# Mutating a nanobody against a bacterial nucleic acid-binding protein

The target, a bacterial nucleic acid-binding protein or one domain of it: MNRLFLDTSYVIALETDDDQSHNLATTHWQKLIESPFQLITTSYVFTEIVNFFNSRYRHAKAVEVGQRLLTSQKVELIQVDIILFEQAWQLFQKYNDKSYSMTDCVSFVVMQQTSLNYALTFDKHFSQAGFTQLPKTIR

The starting nanobody, numbered sequentially along its chain: QVQLVESGGGLVQPRGSLRLSCAASGFTFSNYAMSWYRQAPGKEREMVSTINSNGGTTNYSDSVKGRFTISRDNAKNTVYLHMNSLKPEDTAVYYCNADIGFVGPWGQGTQVTVSS

Backbone model:
Amino acid sequence: MNRLFLDTSYVIALETDDDQSHNLATTHWQKLIESPFQLITTSYVFTEIVNFFNSRYRHAKAVEVGQRLLTSQKVELIQVDIILFEQAWQLFQKYNDKSYSMTDCVSFVVMQQTSLNYALTFDKHFSQAGFTQLPKTIR
Amino acid sequence: QVQLVESGGGLVQPRGSLRLSCAASGFTFSNYAMSWYRQAPGKEREMVSTINSNGGTTNYSDSVKGRFTISRDNAKNTVYLHMNSLKPEDTAVYYCNADIGFVGPWGQGTQVTVSS
């Protein structure tokens, strides 16, 4: 079973036809679904995705994607509780030179605690933090 | 490529019955949960029913519970929705979907119209 972290940028790329990473995301997704997989994400990533579509006058899309993330048996959505929030906040304070967001820090804590090595993302912050990005980008 | 083709819709009188079918291709059907959704005019698409990969667990929205039955035939890569006691409120385009992505491609759906 492939267990992968699901980041905001991957979902946006997959669900936005004119995103510059759309073709790469869709091609990777089509290969991913050929084998069993499980996705882990967070309520902060969920919020970023839903707000992205809603702010672009695509409320119906935001609801559709959000409902899929909440109901899919392939997606474990981790609610950010007080403990996770404080751990991410401490990490955020420590990395004053990396431009990591609070969402990034929550994601990194979750990946460490769940022993995830791979993230579905186009955000290089994940590789800077020592994780492997998928799909792999071509230089 | 994932393809989902819904069929079996039509015009029925209140309290009538219909059986919808969804033929699936482009993925290993027996590995994934399947769902039926519907979209009435002017409304958001809503989940109607779900069935797990081996057919052992089913769920229904409150509005259809007791009236609709979801089933699947993994040998035919097909999911069904048997609809009984139809009401005008059930009028919608019905879509099936596989739990293989966030918002995957939707088929054209099948129109169900319950006359008043």
């Amino acid at each position: 079973m492939n267990r992968l972290f699901l980041d905001t940028s991957y979902v946006i790329a997959l669900e936005t036809d004119d995103d510059q990473s759309h073709n790469l995301a869709t091609t990777h997704w089509q290969k991913l679904i050929e084998s069993p997989f499980q996705l882990i994400t967070t309520s902060y990533v969920f919020t970023e995705i839903v707000n992205f579509f809603n702010s672009r006058y695509r409320h119906a899309k935001a609801v559709e994607v959000g409902q899929r993330l909440l109901t899919s048996q392939k997606v474990e959505l981790i609610q950010v509780d007080i403990i996770l929030f404080e751990q991410a906040w401490q990490l955020f304070q420590k990395y004053n030179d990396k431009s990591y967001s609070m969402t990034d820090c929550v994601s990194f804590v979750v990946m460490q605690q769940t022993s995830l090595n791979y993230a579905l993302t186009f955000d290089k912050h994940f590789s800077q933090a020592g994780f492997t990005q998928l799909p792999k980008t071509i230089r | 490529q994932v393809q989902l083709v819904e069929s079996g819709g039509g015009l029925v009188q209140p309290r009538g019955s219909l059986r919808l079918s969804c033929a699936a291709s482009g993925f290993t059907f027996s590995n994934y949960a399947m769902s039926w959704y519907r979209q009435a005019p002017g409304k958001e698409r809503e989940m109607v029913s779900t069935i797990n990969s081996n057919g052992g667990t089913t769920n229904y929205s409150d509005s259809v519970k007791g009236r609709f039955t979801i089933s699947r035939d993994n040998a035919k890569n097909t999911v069904y929705l048997h609809m009984n006691s139809l009401k005008p409120e059930d009028t919608a385009v019905y879509y099936c979907n596989a739990d293989i992505g966030f918002v995957g491609p939707w088929g054209q759906g099948t129109q169900v119209t319950v006359s008043s």

Every structure and outcome here was computed, and none was measured.

## CDR3 and the target's helices

The first mutant, V103R, replaced a CDR3 valine that rested against the target's Glu15. The complex with this mutant was predicted to be less tight than with the parent, the best design so far. No reliable pose emerged, so the contacts could not explain why an arginine near a glutamate failed to help.

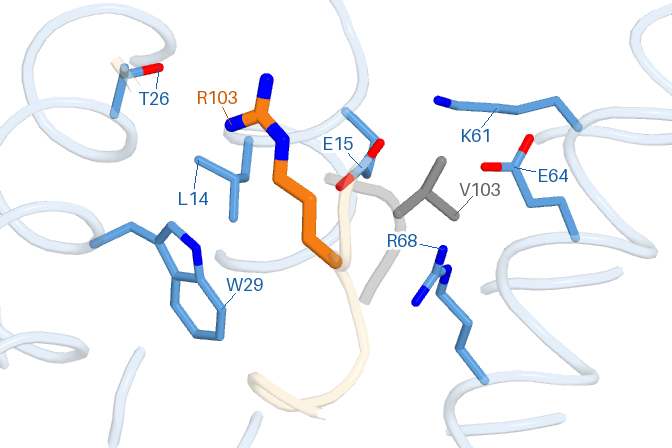
V103R near the target's Leu14, Glu15 and Trp29, with the old side chain gray, the new one orange and target residues blue. Here and below, any dashes link polar atoms that lie close in one sampled model; a bond that most other predictions lack is treated as absent in the text.

F102Q changed a phenylalanine nestled among the target's Leu6, Val11, Leu14, Trp29, Leu39 and Leu69. As long as F102Q was included, the binder was predicted to fall far short of the parent. Its placement was uncertain, but a polar amide would probably suit this hydrophobic pocket poorly.

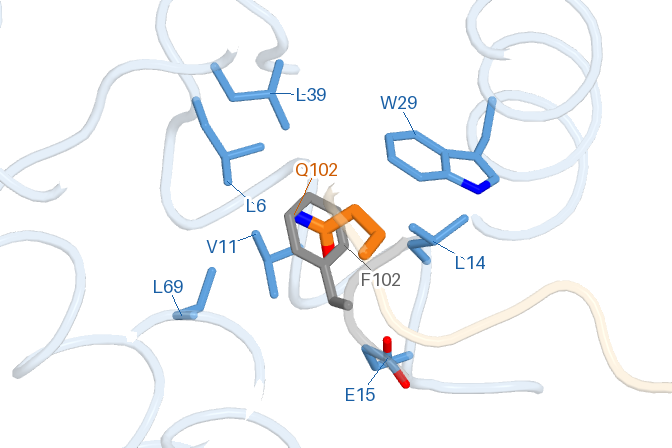
F102Q among the target's Leu6, Val11, Leu14, Trp29, Leu39 and Leu69.

F102D put a short, acidic side chain in place of the same pocket-filling ring. Predicted binding trailed the parent's by a wide margin, again without a trustworthy pose. Burying a charge means stripping away its water, a cost these nonpolar walls were unlikely to repay.

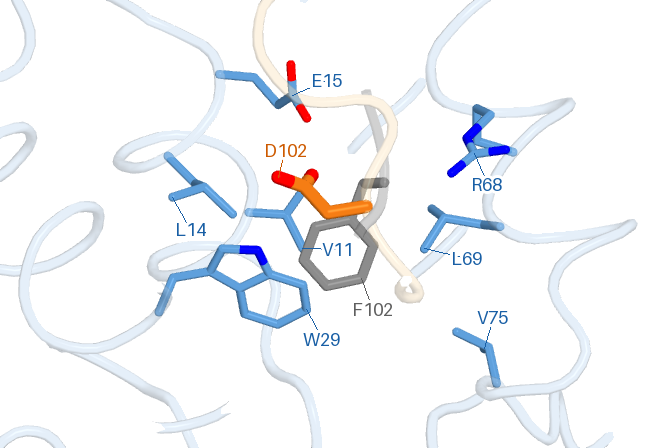
F102D with the target's Val11, Leu14, Trp29 and Leu69.

D99Q altered a CDR3 aspartate that lay against the target's Ser72 and Gln73, hydrogen bonding to the serine and to the glutamine's backbone. The modelled complex was far weaker than the parent's, and its geometry was unsettled. Glutamine, longer and uncharged, may have been unable to reproduce those bonds.

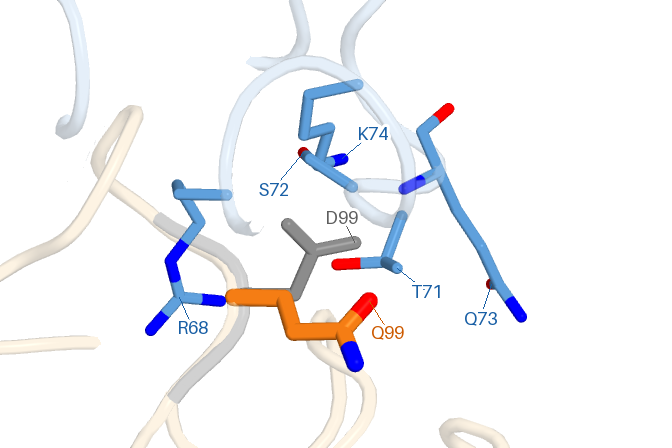
D99Q laid onto the parent's pose, near the target's Ser72, Gln73 and Lys74.

G101T added a branched side chain to a CDR3 glycine whose backbone hydrogen bonded to the target's Arg68. With G101T, the binder was expected to underperform the parent severely, and it could not be placed reliably. The loop may need glycine's small size or unusual backbone freedom here.

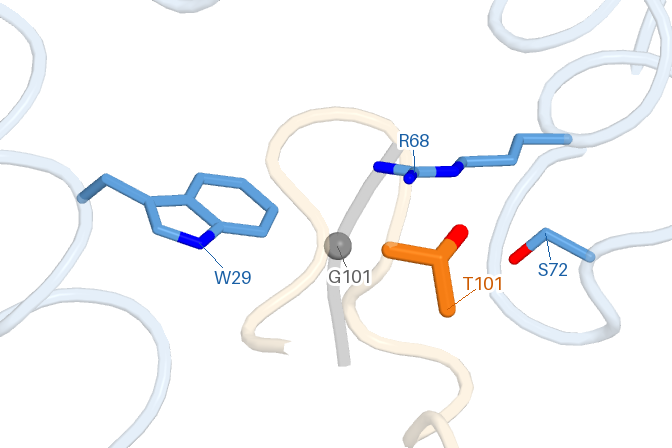
G101T with the target's Trp29, Arg68 and Ser72.

G101E gave that glycine, bonded to the target's Arg68, an acidic side chain instead. Computed binding lagged far behind the parent's, with no dependable pose. As with threonine, crowding or backbone strain was a plausible cause, despite the opposite charge nearby.

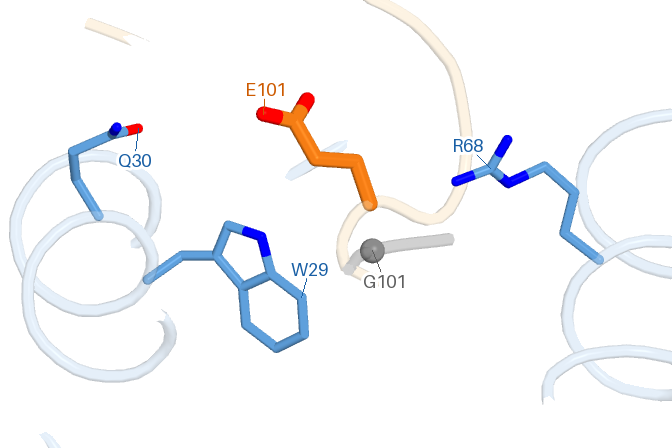
G101E with the target's Trp29, Gln30 and Arg68.

F102Y added a hydroxyl to the ring in the target's hydrophobic pocket. The complex was predicted to be weaker than the parent's, though the loss was smaller than with glutamine or aspartate. The pose was uncertain; keeping the ring probably helped, while the hydroxyl may have lacked room or a partner.

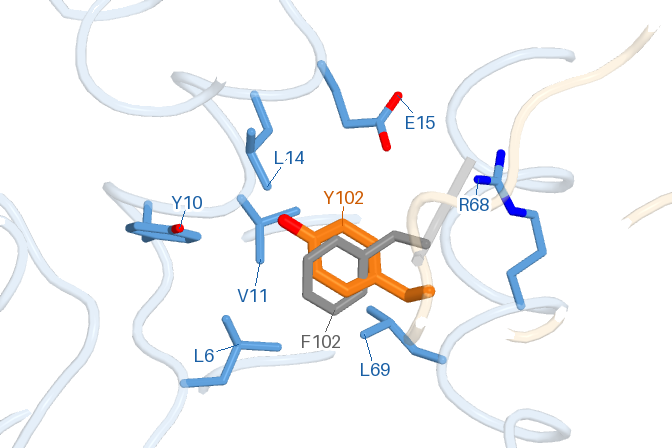
F102Y among the target's Leu6, Tyr10, Val11, Leu14 and Leu69.

## CDR1 and the loop around the target's Pro36

N31L replaced a CDR1 asparagine that only grazed the target's Lys74. With N31L included, the binder was predicted to outbind the parent. Leu31 settled against the target's Ser35 and Pro36, and the binder's framework Trp106 gained contact with the target's Arg68. A nonpolar side chain probably made better use of the proline's hydrocarbon ring. This mutant became the parent.

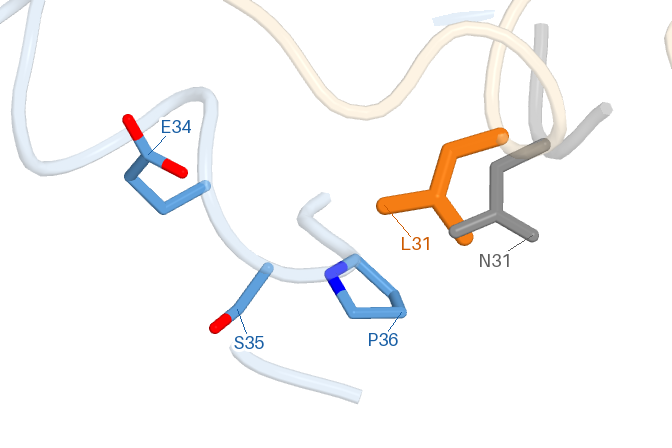
N31L beside the target's Glu34, Ser35 and Pro36.

## CDR3 between the target's Trp29 and Arg68

F102G removed the binder's ring from the pocket, where it now also touched the target's Tyr10. Predicted binding fell far below the parent's, and no convincing pose was found. Glycine presumably left the pocket empty, so avoiding polar groups was not enough.

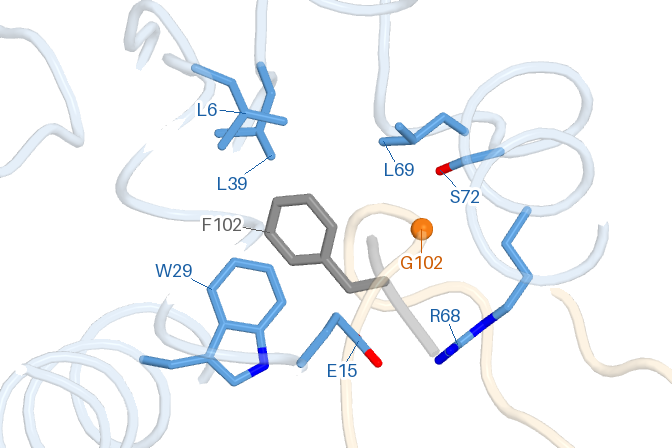
F102G with the target's Leu6, Trp29, Leu39 and Leu69.

N97K exchanged a CDR3 asparagine that hydrogen bonded to the target's Arg68. The computed complex was much weaker than the parent's. Although its arrangement remained in doubt, repulsion between lysine and the likewise positive arginine was a likely reason.

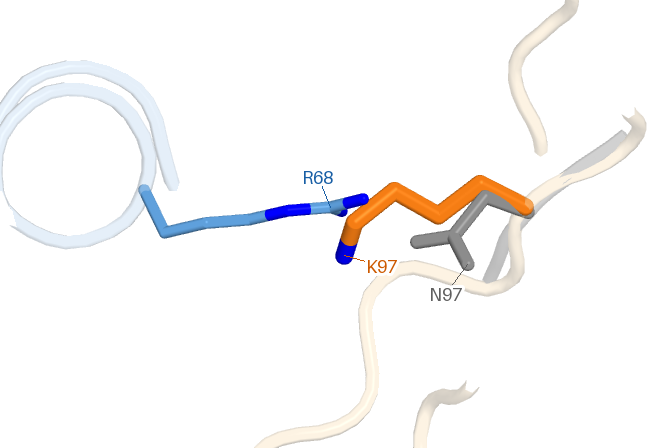
N97K laid onto the parent's pose, beside the target's Arg68.

D99T replaced the aspartate bonded to the target's Ser72 and the backbone of Gln73. Carrying D99T, the binder was expected to do far worse than the parent, and it had no reliable pose. Threonine is small and polar, but its single hydroxyl probably could not stand in for a carboxylate.

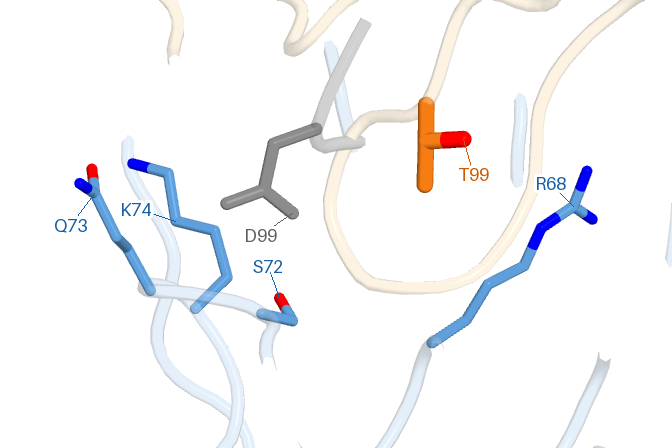
D99T near the target's Ser72, Gln73 and Lys74.

I100L reshaped a CDR3 side chain that leaned on the target's Ile33. Predicted binding surpassed the parent's. Leu100 kept that contact, reached the target's Trp29 and hydrogen bonded to it through its own backbone, although the binder's Trp106 lost touch with the target's Arg68. Moving the branch point away from the backbone may have let the loop sit more comfortably. I100L was carried forward alongside N31L.

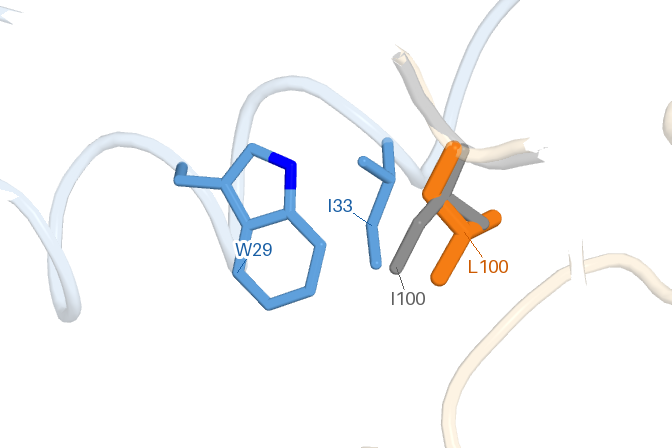
I100L with the target's Trp29 and Ile33.

N97D made the asparagine bonded to the target's Arg68 acidic, with little change in shape. The complex was predicted to be tighter than the parent's. Asp97 formed a salt bridge with that arginine, and the binder's Thr28 gained contact with the target's Glu34. Charge pairing would explain both this gain and the loss with lysine. The new parent was N31L+I100L+N97D.

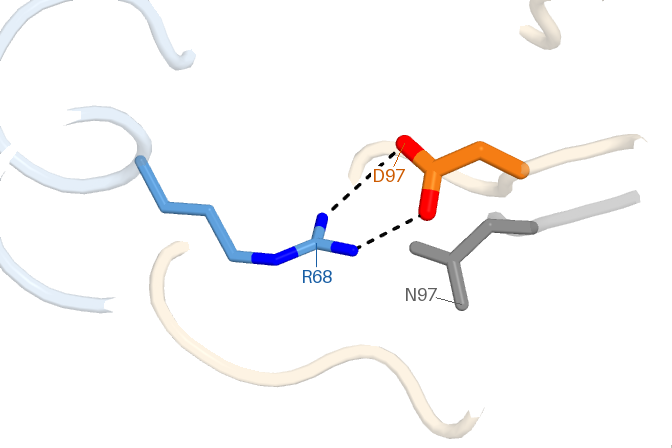
N97D facing the target's Arg68.

F102G was tried again in this parent, whose phenylalanine filled the same pocket. With the mutation, the binder was predicted to underperform the parent greatly. The pose shifted, and Gly102 only brushed the target's Val65, Arg68, Leu69 and Ser72. In CDR1, Thr28 lost its hydrogen bond and packing with the target's Glu34, and Leu31 left the target's Ser35. The ring thus seemed to hold both loops in position.

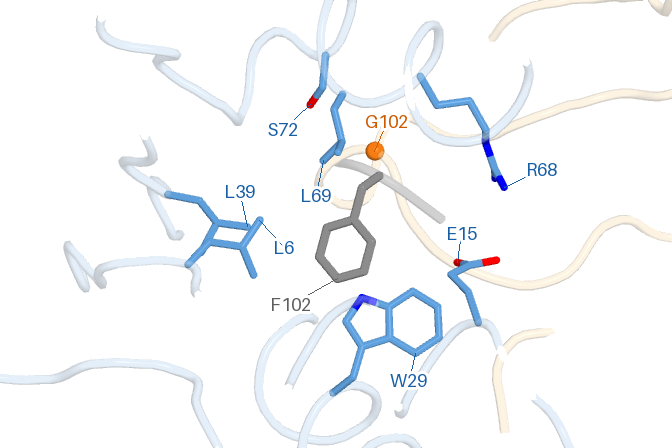
F102G with the target's Trp29, Arg68, Leu69 and Ser72.

## The target's loops and the neighboring Ile33

F27G stripped away a CDR1 ring that lay against the target's Ile33. Modelled binding was far behind the parent's, without a credible pose. Besides losing a hydrophobic contact, CDR1 may have lost internal support, a common role for an aromatic residue here.

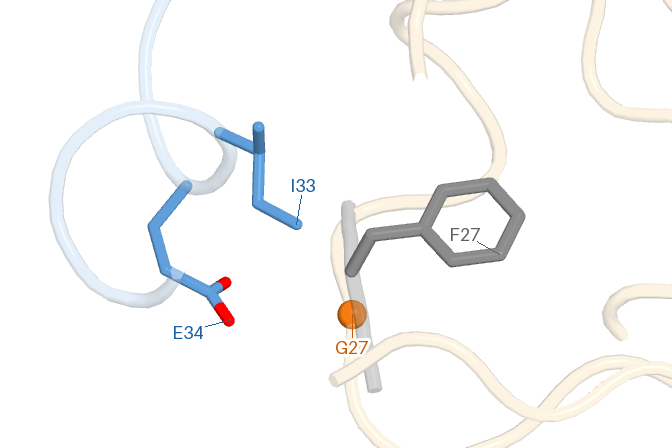
F27G laid onto the parent's pose, near the target's Ile33 and Glu34.

D99W put a bulky ring system where the binder's aspartate bonded to the target's Ser72 and Gln73. The complex was computed to be far weaker than the parent's and could not be modelled with confidence. Tryptophan cannot accept hydrogen bonds as a carboxylate does, and it may also have crowded the loop.

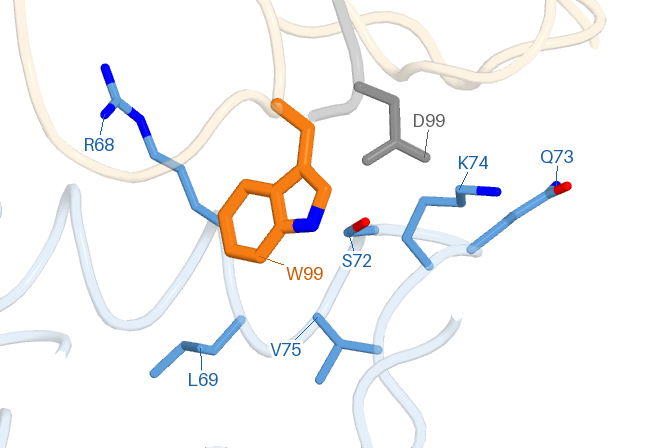
D99W near the target's Arg68, Ser72, Gln73 and Lys74.

D99G removed the side chain making those same bonds. With D99G, the binder was expected to fall well below the parent, and its pose was again unresolved. Since larger, smaller and polar replacements all fared badly, the missing carboxylate was the likeliest common cause.

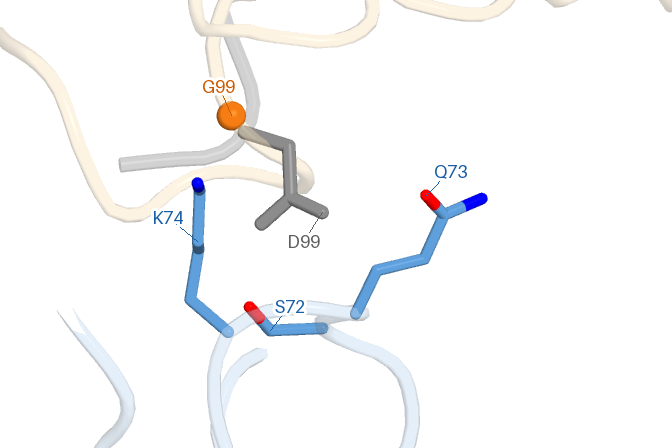
D99G laid onto the parent's pose, beside the target's Ser72, Gln73 and Lys74.

L31D placed a charge on the CDR1 position resting against the target's Ser35 and Pro36. Predicted binding trailed the parent's badly. Asp31 only skimmed the target's Pro36 and Lys74, and the binder's Thr28 lost its hydrogen bond and packing with the target's Glu34. Like the original asparagine, aspartate probably offered too little nonpolar surface, and the target's acidic Glu34 may also have repelled it.

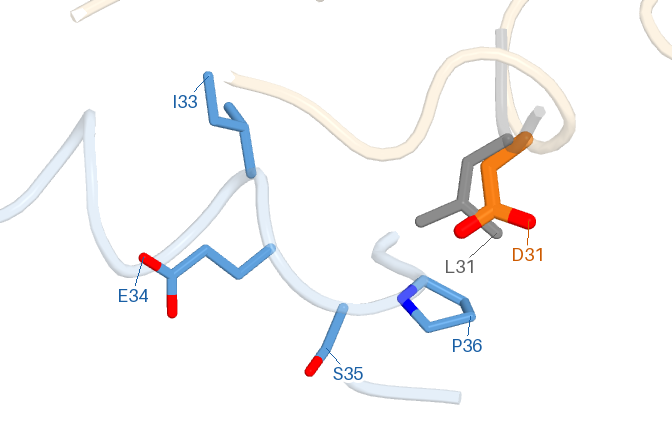
L31D with the target's Glu34, Ser35 and Pro36.

## The whole interface

The best design was N31L+I100L+N97D, predicted to bind far better than the starting nanobody and modelled with a confident interface.

Its sequence: QVQLVESGGGLVQPRGSLRLSCAASGFTFSLYAMSWYRQAPGKEREMVSTINSNGGTTNYSDSVKGRFTISRDNAKNTVYLHMNSLKPEDTAVYYCDADLGFVGPWGQGTQVTVSS

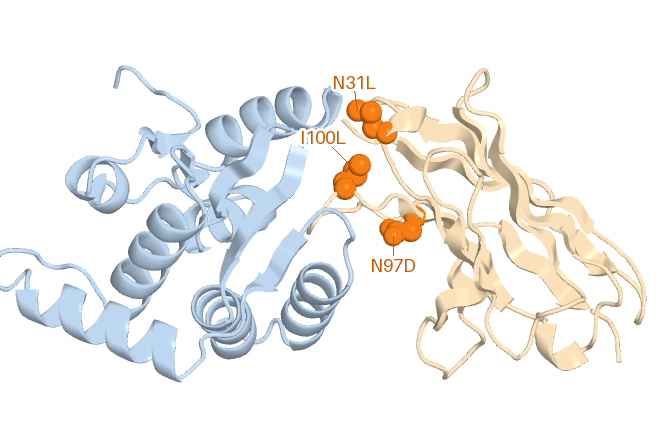
The final complex, with the target pale blue, the binder pale orange and side chains that differ from the start as orange spheres.

The predictions favored a binder that filled the target's hydrophobic pocket with Phe102 and made well-matched polar contacts beside it. Asp97 paired with the target's Arg68, and Asp99 hydrogen bonded to the target's Ser72 and the backbone of Gln73. Glycine was preferred at binder position 101 and valine over arginine at 103. Leucine was preferred to isoleucine at 100, though its contacts did not persist in the final model, leaving the reason uncertain.

In CDR1, the predictions favored nonpolar side chains, with Phe27 on the target's Ile33 and Leu31 on its Ser35 and Pro36. The binder's Thr28, Tyr32 and Trp106 hydrogen bonded to the target's Glu34, Ile33 backbone and Glu64, respectively, but were never varied.

On the binder, the predictions argued against polar groups or an empty space at 102, a positive charge at 97 or 103, and a negative charge at 31. They also disfavored adding a side chain at 101, removing the ring at 27 or giving up the carboxylate at 99.